Target, an addiction module antitoxin from Gammaproteobacteria: MIVRYSDAFKRQLKRLSRRYRRIRSDVQPLLDQLCDGATPGDRIQVRGHVLYKVRVKNSDATRGKSGGYRIIYYLQTESERLLVAIYSKSDQGDIPHEILLEIIEQDD

Starting minibinder: NDQEAYEEMMKHMSPRGRRKQLIRDDVALEAWLKTNVLASRVKSSAAKAAIRKAVEKEAKAKLKRLLAAVQ

Backbone model:
């Protein structure tokens, strides 16, 4: 199984990592599931593309039960997974579908 | 909360100390991403371990170079 990251995902992850020290350990189980071929999360359809949205616990924010991460990924092929976006629920609502499409199209 | 604790710690660092901490954070994140990308392409736990070790060695060397260059 091949796991890849969009440029947008990398930038978002870097920004979040400066605020949340445990982000790597919080996200690692999802990466392991994707590498094993699992497709966790809720399916969302964006103009003919099937994406998945996963809720991931934010251990740095859970002391007050305030929020978690949302991770969007895309099944590019049977053997490829693209991590499209990551955000914290406390920072923003859902990413517009048009933005998700732009990220997928710009991924190289 | 943990966000406030981190920001408070960073606020009390010197500008040079903050630059060094950001370099450590960036290098660790880049190494983590590289390990996960490369390890996803192999199935053997031995191959995954070898990848992790090689990436960690590269990251340690990069970190030493970058920290030595901080003004």
């Amino acid at each position: 199984m091949i796991v890849r990251y969009s440029d947008a995902f990398k930038r978002q992850l870097k920004r979040l990592s400066r605020r949340y020290r445990r982000i790597r350990s919080d996200v690692q189980p999802l990466l392991d599931q994707l590498c094993d071929g699992a497709t966790p999360g809720d399916r969302i359809q964006v103009r003919g593309h099937v994406l998945y949205k996963v809720r991931v616990k934010n251990s740095d924010a859970t002391r007050g039960k305030s929020g978690g991460y949302r991770i969007i990924y895309y099944l590019q092929t049977e053997s490829e997974r693209l991590l499209v976006a990551i955000y914290s629920k406390s920072d923003q609502g859902d990413i517009p579908h048009e933005i998700l499409l732009e990220i997928i199209e710009q991924d190289d | 909360n943990d966000q406030e604790a981190y920001e408070e710690m960073m606020k009390h660092m010197s500008p040079r100390g903050r630059r060094k901490q950001l370099i450590r954070d960036d290098v660790a994140l880049e190494a983590w991403l590289k390990t996960n990308v490369l390890a996803s392409r192999v199935k053997s736990s031995a191959a995954k371990a070898a990848i992790r070790k090689a990436v960690e060695k590269e990251a340690k060397a990069k970190l030493k170079r970058l920290l030595a260059a901080v003004q």

All structures and binding outcomes described here were computed, and none was measured.

## Candidate 1: position 22

With p.Leu22Tyr, the design was a better predicted binder and became the baseline. Both side chains, in the binder's second helix, lay against target Arg18. An aromatic ring can offer arginine a broad surface, but the contacts showed no clear cause for the gain. Elsewhere, binder Leu33 reached target Lys10, and binder Ser40 lost its hydrogen bond to the target Met1 backbone.

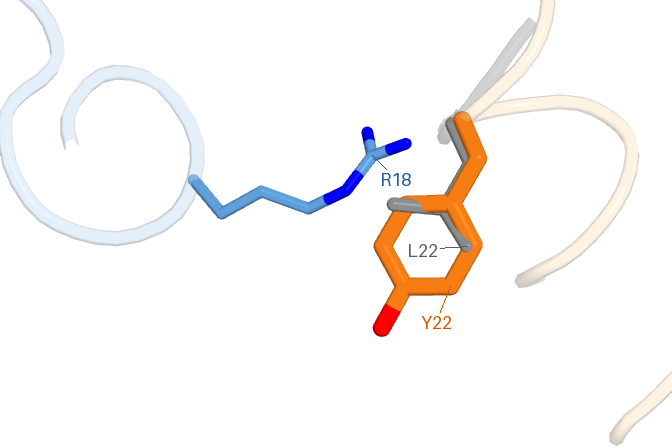
p.Leu22Tyr beside target Arg18, with the old side chain gray, the new one orange and target residues blue. The close-ups each come from a single predicted structure, whose polar contacts are dashed; a bond that most other predictions lack is treated as absent in the text.

## Candidate 2: position 6

The edit p.Tyr6Gln left predicted binding about the same and was not kept. In the binder's first helix, tyrosine had rested on target Arg21, whereas glutamine only grazed Arg18 and Arg21. Binder Asp2 and Gln3 picked up contacts with target Arg21 and Tyr20, respectively, which may have compensated.

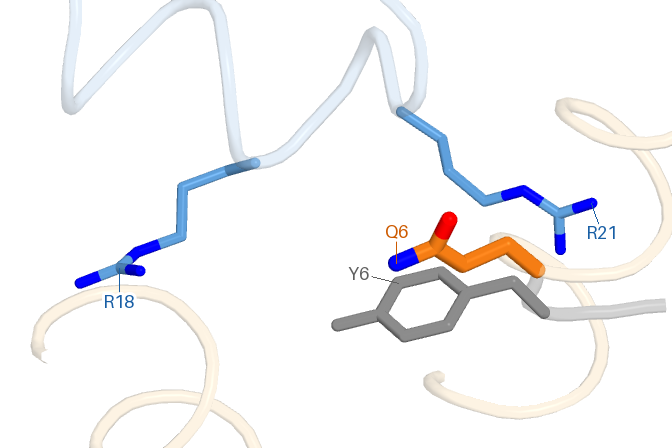
p.Tyr6Gln with target Arg18 and Arg21.

## Candidate 3: position 28

Introducing p.Ala28Glu gave neither a better nor a poorer predicted binder, so the baseline stood. Alanine in the second helix had scarcely reached target Arg24, and glutamate formed a salt bridge with it. Exposed charge pairs often yield little, because both partners are already well served by water.

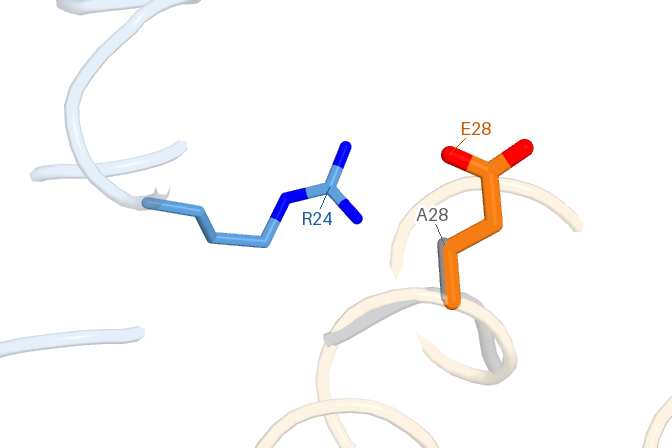
p.Ala28Glu with target Arg24.

## Candidate 4: position 37

The p.Val37Ile candidate was about as good a predicted binder as the baseline and was set aside. Valine and isoleucine both leaned on Tyr5, in a target strand, and the extra carbon found no new partner.

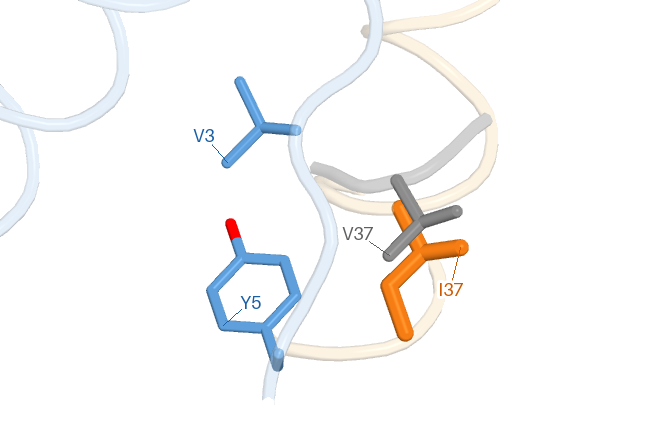
p.Val37Ile near target Val3 and Tyr5.

## Candidate 5: positions 6 and 36

Together, p.Tyr6Gln and p.Asn36Met made no real difference to predicted binding, and neither was retained. Gln6 lay against target Arg21, as tyrosine had. Met36, in the second helix, gave up asparagine's hydrogen bond to target Gln28, kept the contact with Leu31 and added one with Val3. Nonpolar packing may have offset the lost polar bond.

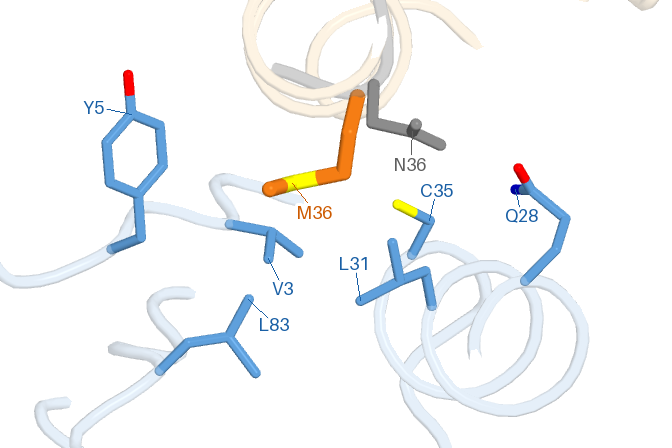
p.Asn36Met among target Val3, Tyr5, Gln28, Leu31, Cys35 and Leu83.

## Candidate 6: position 26

The edit p.Asp26Glu produced a poorer predicted binder and was dropped. From the second helix, aspartate had formed salt bridges with both target Lys14 and Arg18, while glutamate engaged only Lys14. The charge was unchanged, so the longer side chain probably placed it less well for Arg18.

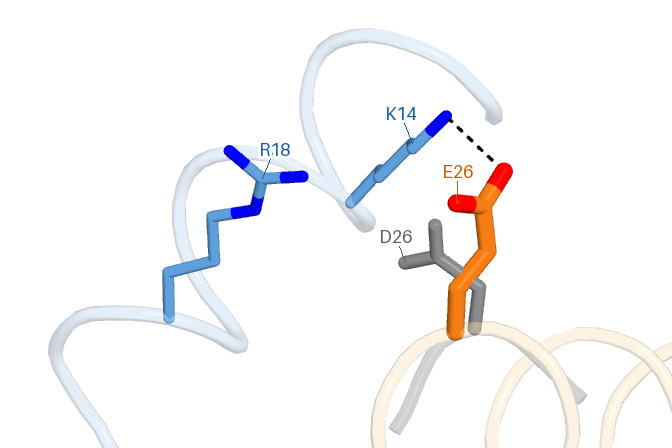
p.Asp26Glu with target Lys14 and Arg18.

## Candidate 7: positions 33 and 37

Combining p.Leu33Met and p.Val37Ser gave a better predicted binder, and both entered the baseline. Met33 preserved leucine's packing against target Tyr5, Lys10 and Leu13 and added a backbone hydrogen bond to Tyr5. Ser37 exchanged valine's contact with Tyr5 for a hydrogen bond to the target Val3 backbone, and binder Ser40 regained its bond to target Met1. Closer polar pairing along the target strand may have helped, though neither edit could be credited alone.

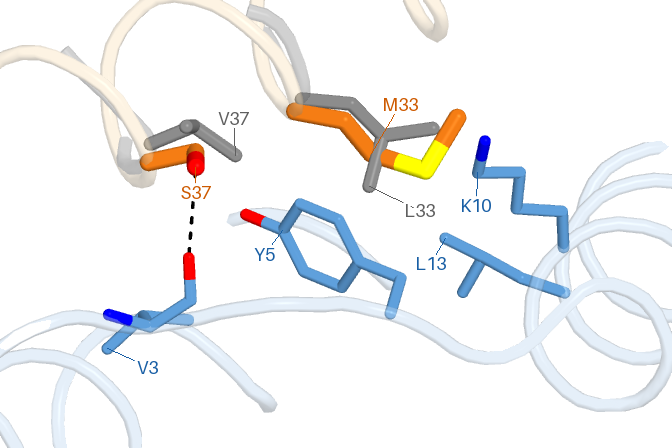
p.Leu33Met and p.Val37Ser with target Val3, Tyr5, Lys10 and Leu13.

## Candidate 8: positions 3 and 36

The candidate carrying p.Gln3Arg and p.Asn36Asp was a far poorer predicted binder and was discarded. Gln3, in the first helix, had hydrogen-bonded to the backbone of target Arg19 and Arg21. Arginine lost those bonds and brought positive charge close to Arg19. Asp36 kept the bond to target Gln28 and added one to Tyr5, but sat near target Asp32. Either pairing of like charges, or both, could have been responsible.

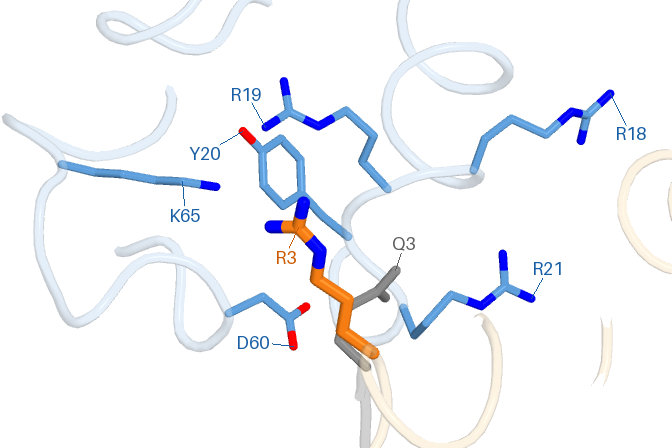
p.Gln3Arg near target Arg18, Arg19, Tyr20, Arg21, Asp60 and Lys65.

## Candidate 9: position 33

After p.Met33Phe, predicted binding was essentially unchanged, and methionine stayed. The ring kept the packing against target Tyr5, Lys10 and Leu13 and also reached Phe9. However, the backbone hydrogen bond to Tyr5 disappeared, as did the bonds from binder Ser37 to target Val3 and from binder Ser40 to target Met1. These changes may have balanced out.

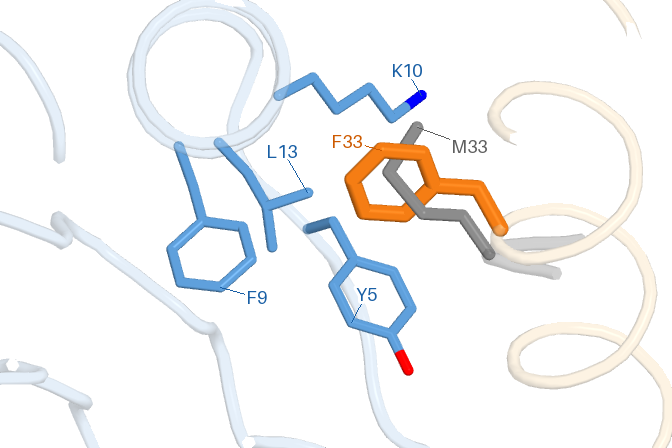
p.Met33Phe with target Tyr5, Phe9, Lys10 and Leu13.

## Candidate 10: positions 2 and 33

Pairing p.Asp2Asn with p.Met33Val yielded a comparable predicted binder, which was not adopted. Asn2, in the first helix, lost aspartate's salt bridge to target Arg22 and found no lasting partner. The short Val33 touched only target Tyr5, losing Lys10, Leu13 and the backbone hydrogen bond. Binder Trp32 gained packing against target Leu13 and Gln28, perhaps making up for the smaller neighbor.

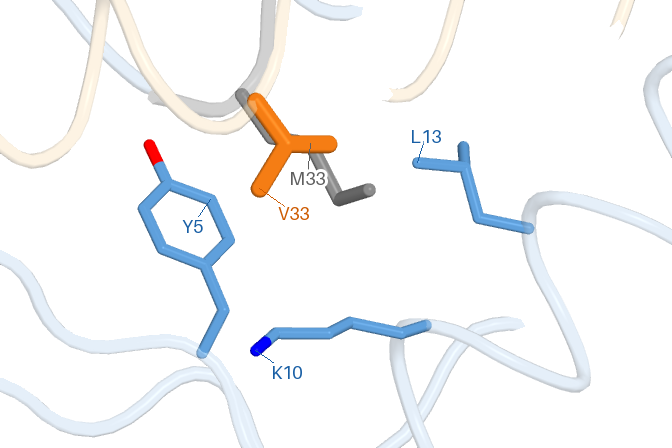
p.Met33Val near target Tyr5, Lys10 and Leu13.

## Candidate 11: position 26

With p.Asp26Arg, the design was a poorer predicted binder, so aspartate remained. The salt bridges to target Lys14 and Arg18 vanished, and arginine made no stable contact, as might be expected of a positive side chain facing a positive patch. Binder Glu30 took over the pairing with Lys14, apparently without making good the loss.

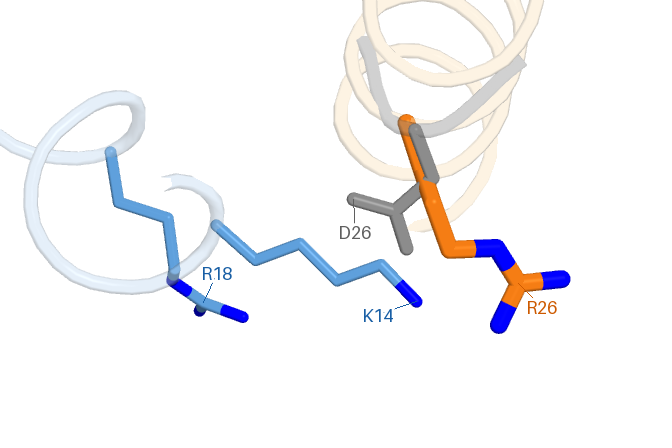
p.Asp26Arg near target Lys14 and Arg18.

## Candidate 12: positions 2 and 33

The edits p.Asp2Glu and p.Met33Leu left the design level with the baseline as a predicted binder and were not carried forward. Glu2 lost the salt bridge to target Arg22 and only brushed Arg21 and Arg22. Leu33 reproduced methionine's packing against target Tyr5, Lys10 and Leu13, along with the backbone hydrogen bond, so that bond did not require methionine.

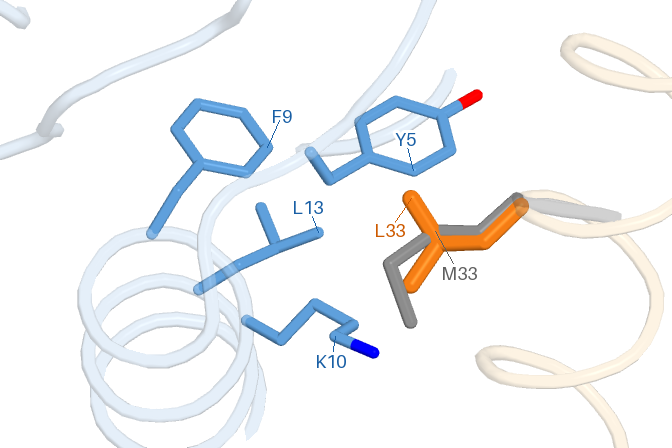
p.Met33Leu with target Tyr5, Phe9, Lys10 and Leu13.

## Candidate 13: position 6

No appreciable change in predicted binding followed p.Tyr6Trp, and tyrosine was retained. The larger ring rested on target Arg21 just as the smaller one had. Since glutamine had also been tolerated, this position appeared to care little about ring size or aromatic character.

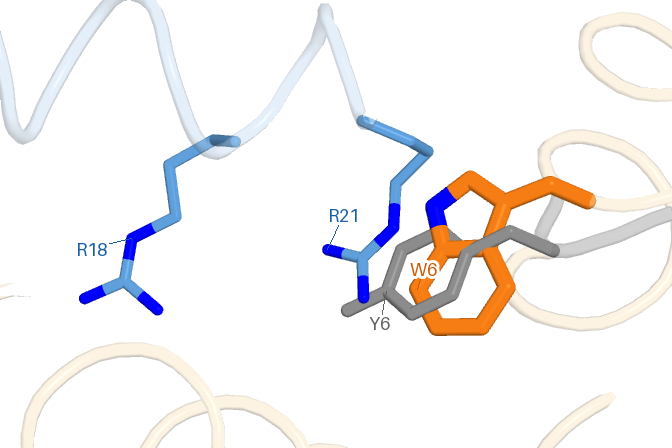
p.Tyr6Trp with target Arg18 and Arg21.

## Candidate 14: position 25

The edit p.Asp25Thr made a far poorer predicted binder and was rejected. Aspartate, in the second helix, had formed a salt bridge with target Arg21. The variant could not be placed reliably on the target, so its contacts were unknown. Threonine branches close to the backbone and may have fitted the helix or the interface badly. Lost charge was not necessarily the cause.

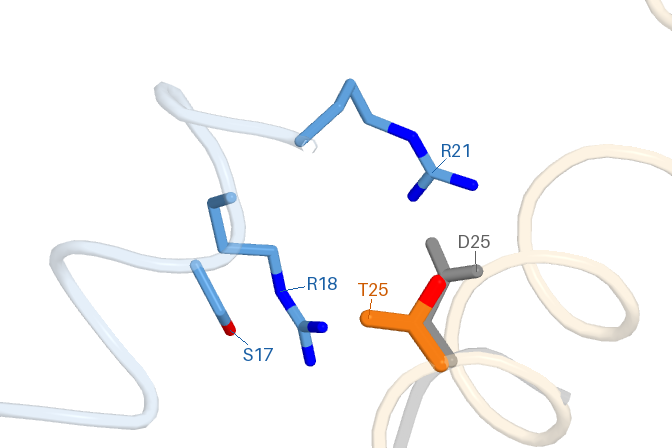
p.Asp25Thr, laid onto the earlier design's pose, near target Ser17, Arg18 and Arg21.

## Candidate 15: position 33

The p.Met33Gln candidate was a much poorer predicted binder, and the baseline held. Glutamine kept the backbone hydrogen bond to target Tyr5 and the packing against Tyr5 and Leu13, but lost Lys10. Valine had lost more contacts without such a penalty, so the likelier problem was a polar amide in a largely nonpolar site.

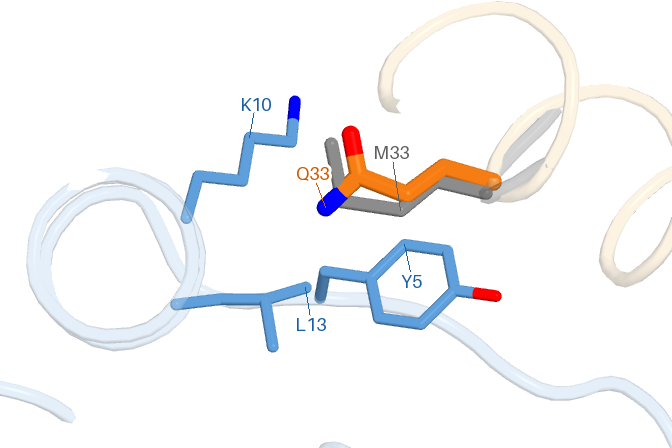
p.Met33Gln near target Tyr5, Lys10 and Leu13.

## Candidate 16: position 37

With p.Ser37Gln, the design was a similar predicted binder, and serine stayed in place. Glutamine traded the hydrogen bond to the target Val3 backbone for packing against Tyr5, much like the original valine. Serine's bond therefore seemed replaceable.

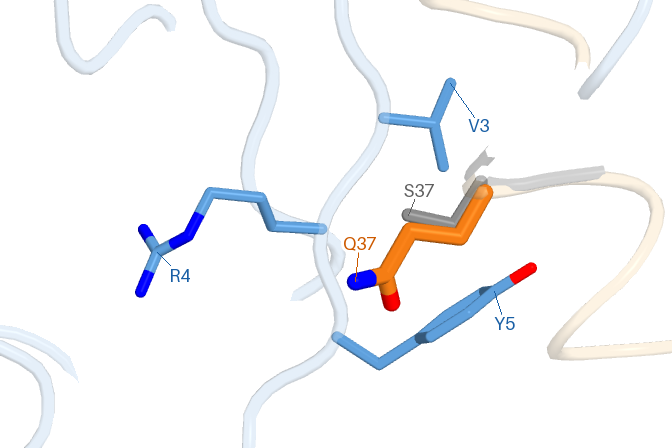
p.Ser37Gln near target Val3, Arg4 and Tyr5.

## Candidate 17: position 22

The reversion p.Tyr22Leu had little effect on predicted binding and was not taken up. Leucine lay against target Arg18, as tyrosine did. The earlier advantage of tyrosine was not evident in this background, and the contacts did not show why.

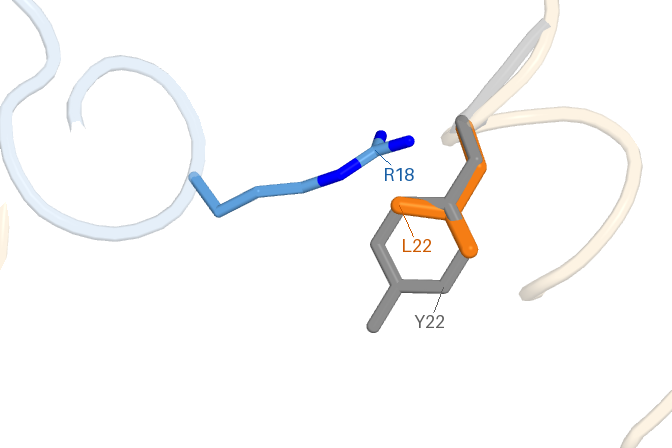
p.Tyr22Leu beside target Arg18.

## Candidate 18: position 29

Introducing p.Leu29Pro gave a far poorer predicted binder, which went no further. Leucine had nestled against target Leu13, Lys14 and Arg24, whereas no dependable binding arrangement emerged for the variant. Proline cannot donate the backbone hydrogen bond a helix needs, so it probably distorted the second helix as well as removing a central nonpolar contact.

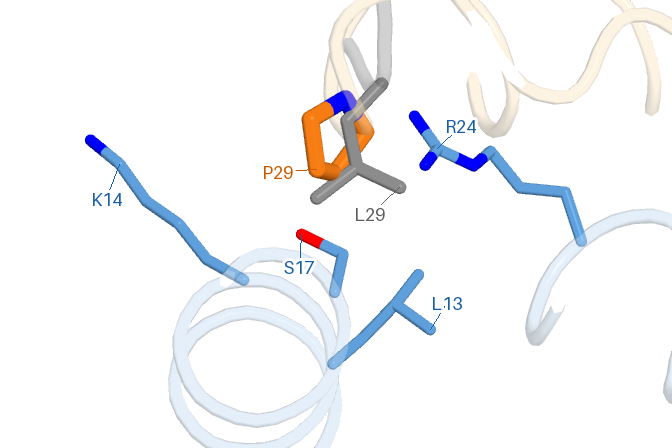
p.Leu29Pro near target Leu13, Lys14, Ser17 and Arg24.

## Candidate 19: position 25

The edit p.Asp25Asn gave a better predicted binder and joined the baseline. In place of aspartate's salt bridge to target Arg21, asparagine hydrogen-bonded to Ser17 and lay against Ser17 and Arg18. Binder Tyr6 gained a hydrogen bond to the target Arg18 backbone, and binder Gln3 shifted its packing from target Arg19 to Tyr20 and Asp60. Binder Asp26 lost its salt bridge to target Lys14. The neutral amide may have allowed a better local fit, and lost charge alone could not explain the threonine result.

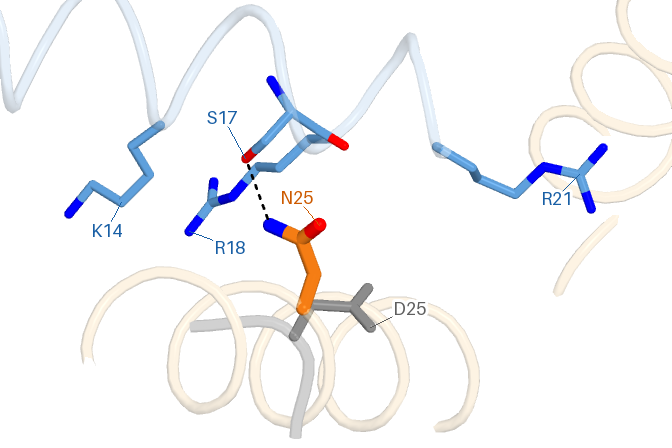
p.Asp25Asn with target Lys14, Ser17, Arg18 and Arg21.

## The resulting design

Candidate 19 was the best overall, carrying p.Leu22Tyr, p.Asp25Asn, p.Leu33Met and p.Val37Ser. It was a far better predicted binder than the starting design, and its interface was modelled with confidence.

Final sequence: NDQEAYEEMMKHMSPRGRRKQYIRNDVALEAWMKTNSLASRVKSSAAKAAIRKAVEKEAKAKLKRLLAAVQ

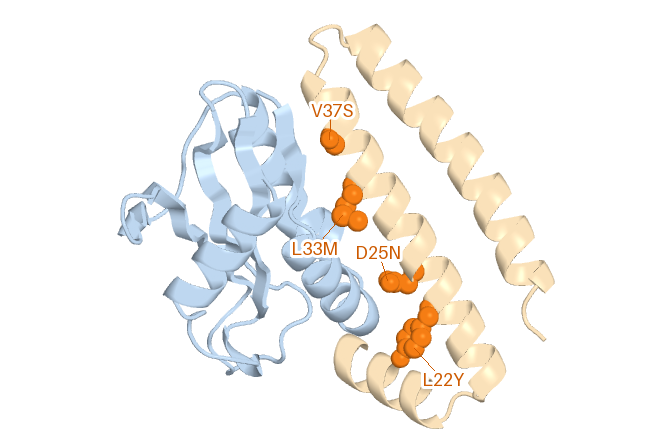
The whole final complex, with the target pale blue, the binder pale orange and side chains that differ from the start as orange spheres.

## What the predictions favored

The predictions favored an unbroken second helix with a nonpolar center. Binder Leu29, Trp32 and Met33 together covered target Tyr5, Lys10, Leu13, Lys14, Arg24, Val27 and Leu31, although Trp32 was never varied. Position 33 accepted methionine or phenylalanine and, in paired edits, leucine or valine.

Beside that center, the preferred polar residues were specific: asparagine at binder position 25 for target Ser17, and aspartate at 26 for target Arg18. Toward the target's first strand, binder Asn36 bonded to target Gln28, and binder Ser37 and Ser40 to the target Val3 backbone. Binder positions 6, 28 and 37 tolerated the alternatives tried, and tyrosine at 22 helped in only one background. An added salt bridge or a larger side chain was not enough in itself.

The predictions argued against proline at binder position 29, glutamine at 33, threonine at 25, and glutamate or arginine at 26. They also disfavored arginine at 3 combined with aspartate at 36, which placed like charges beside target Arg19 and Asp32.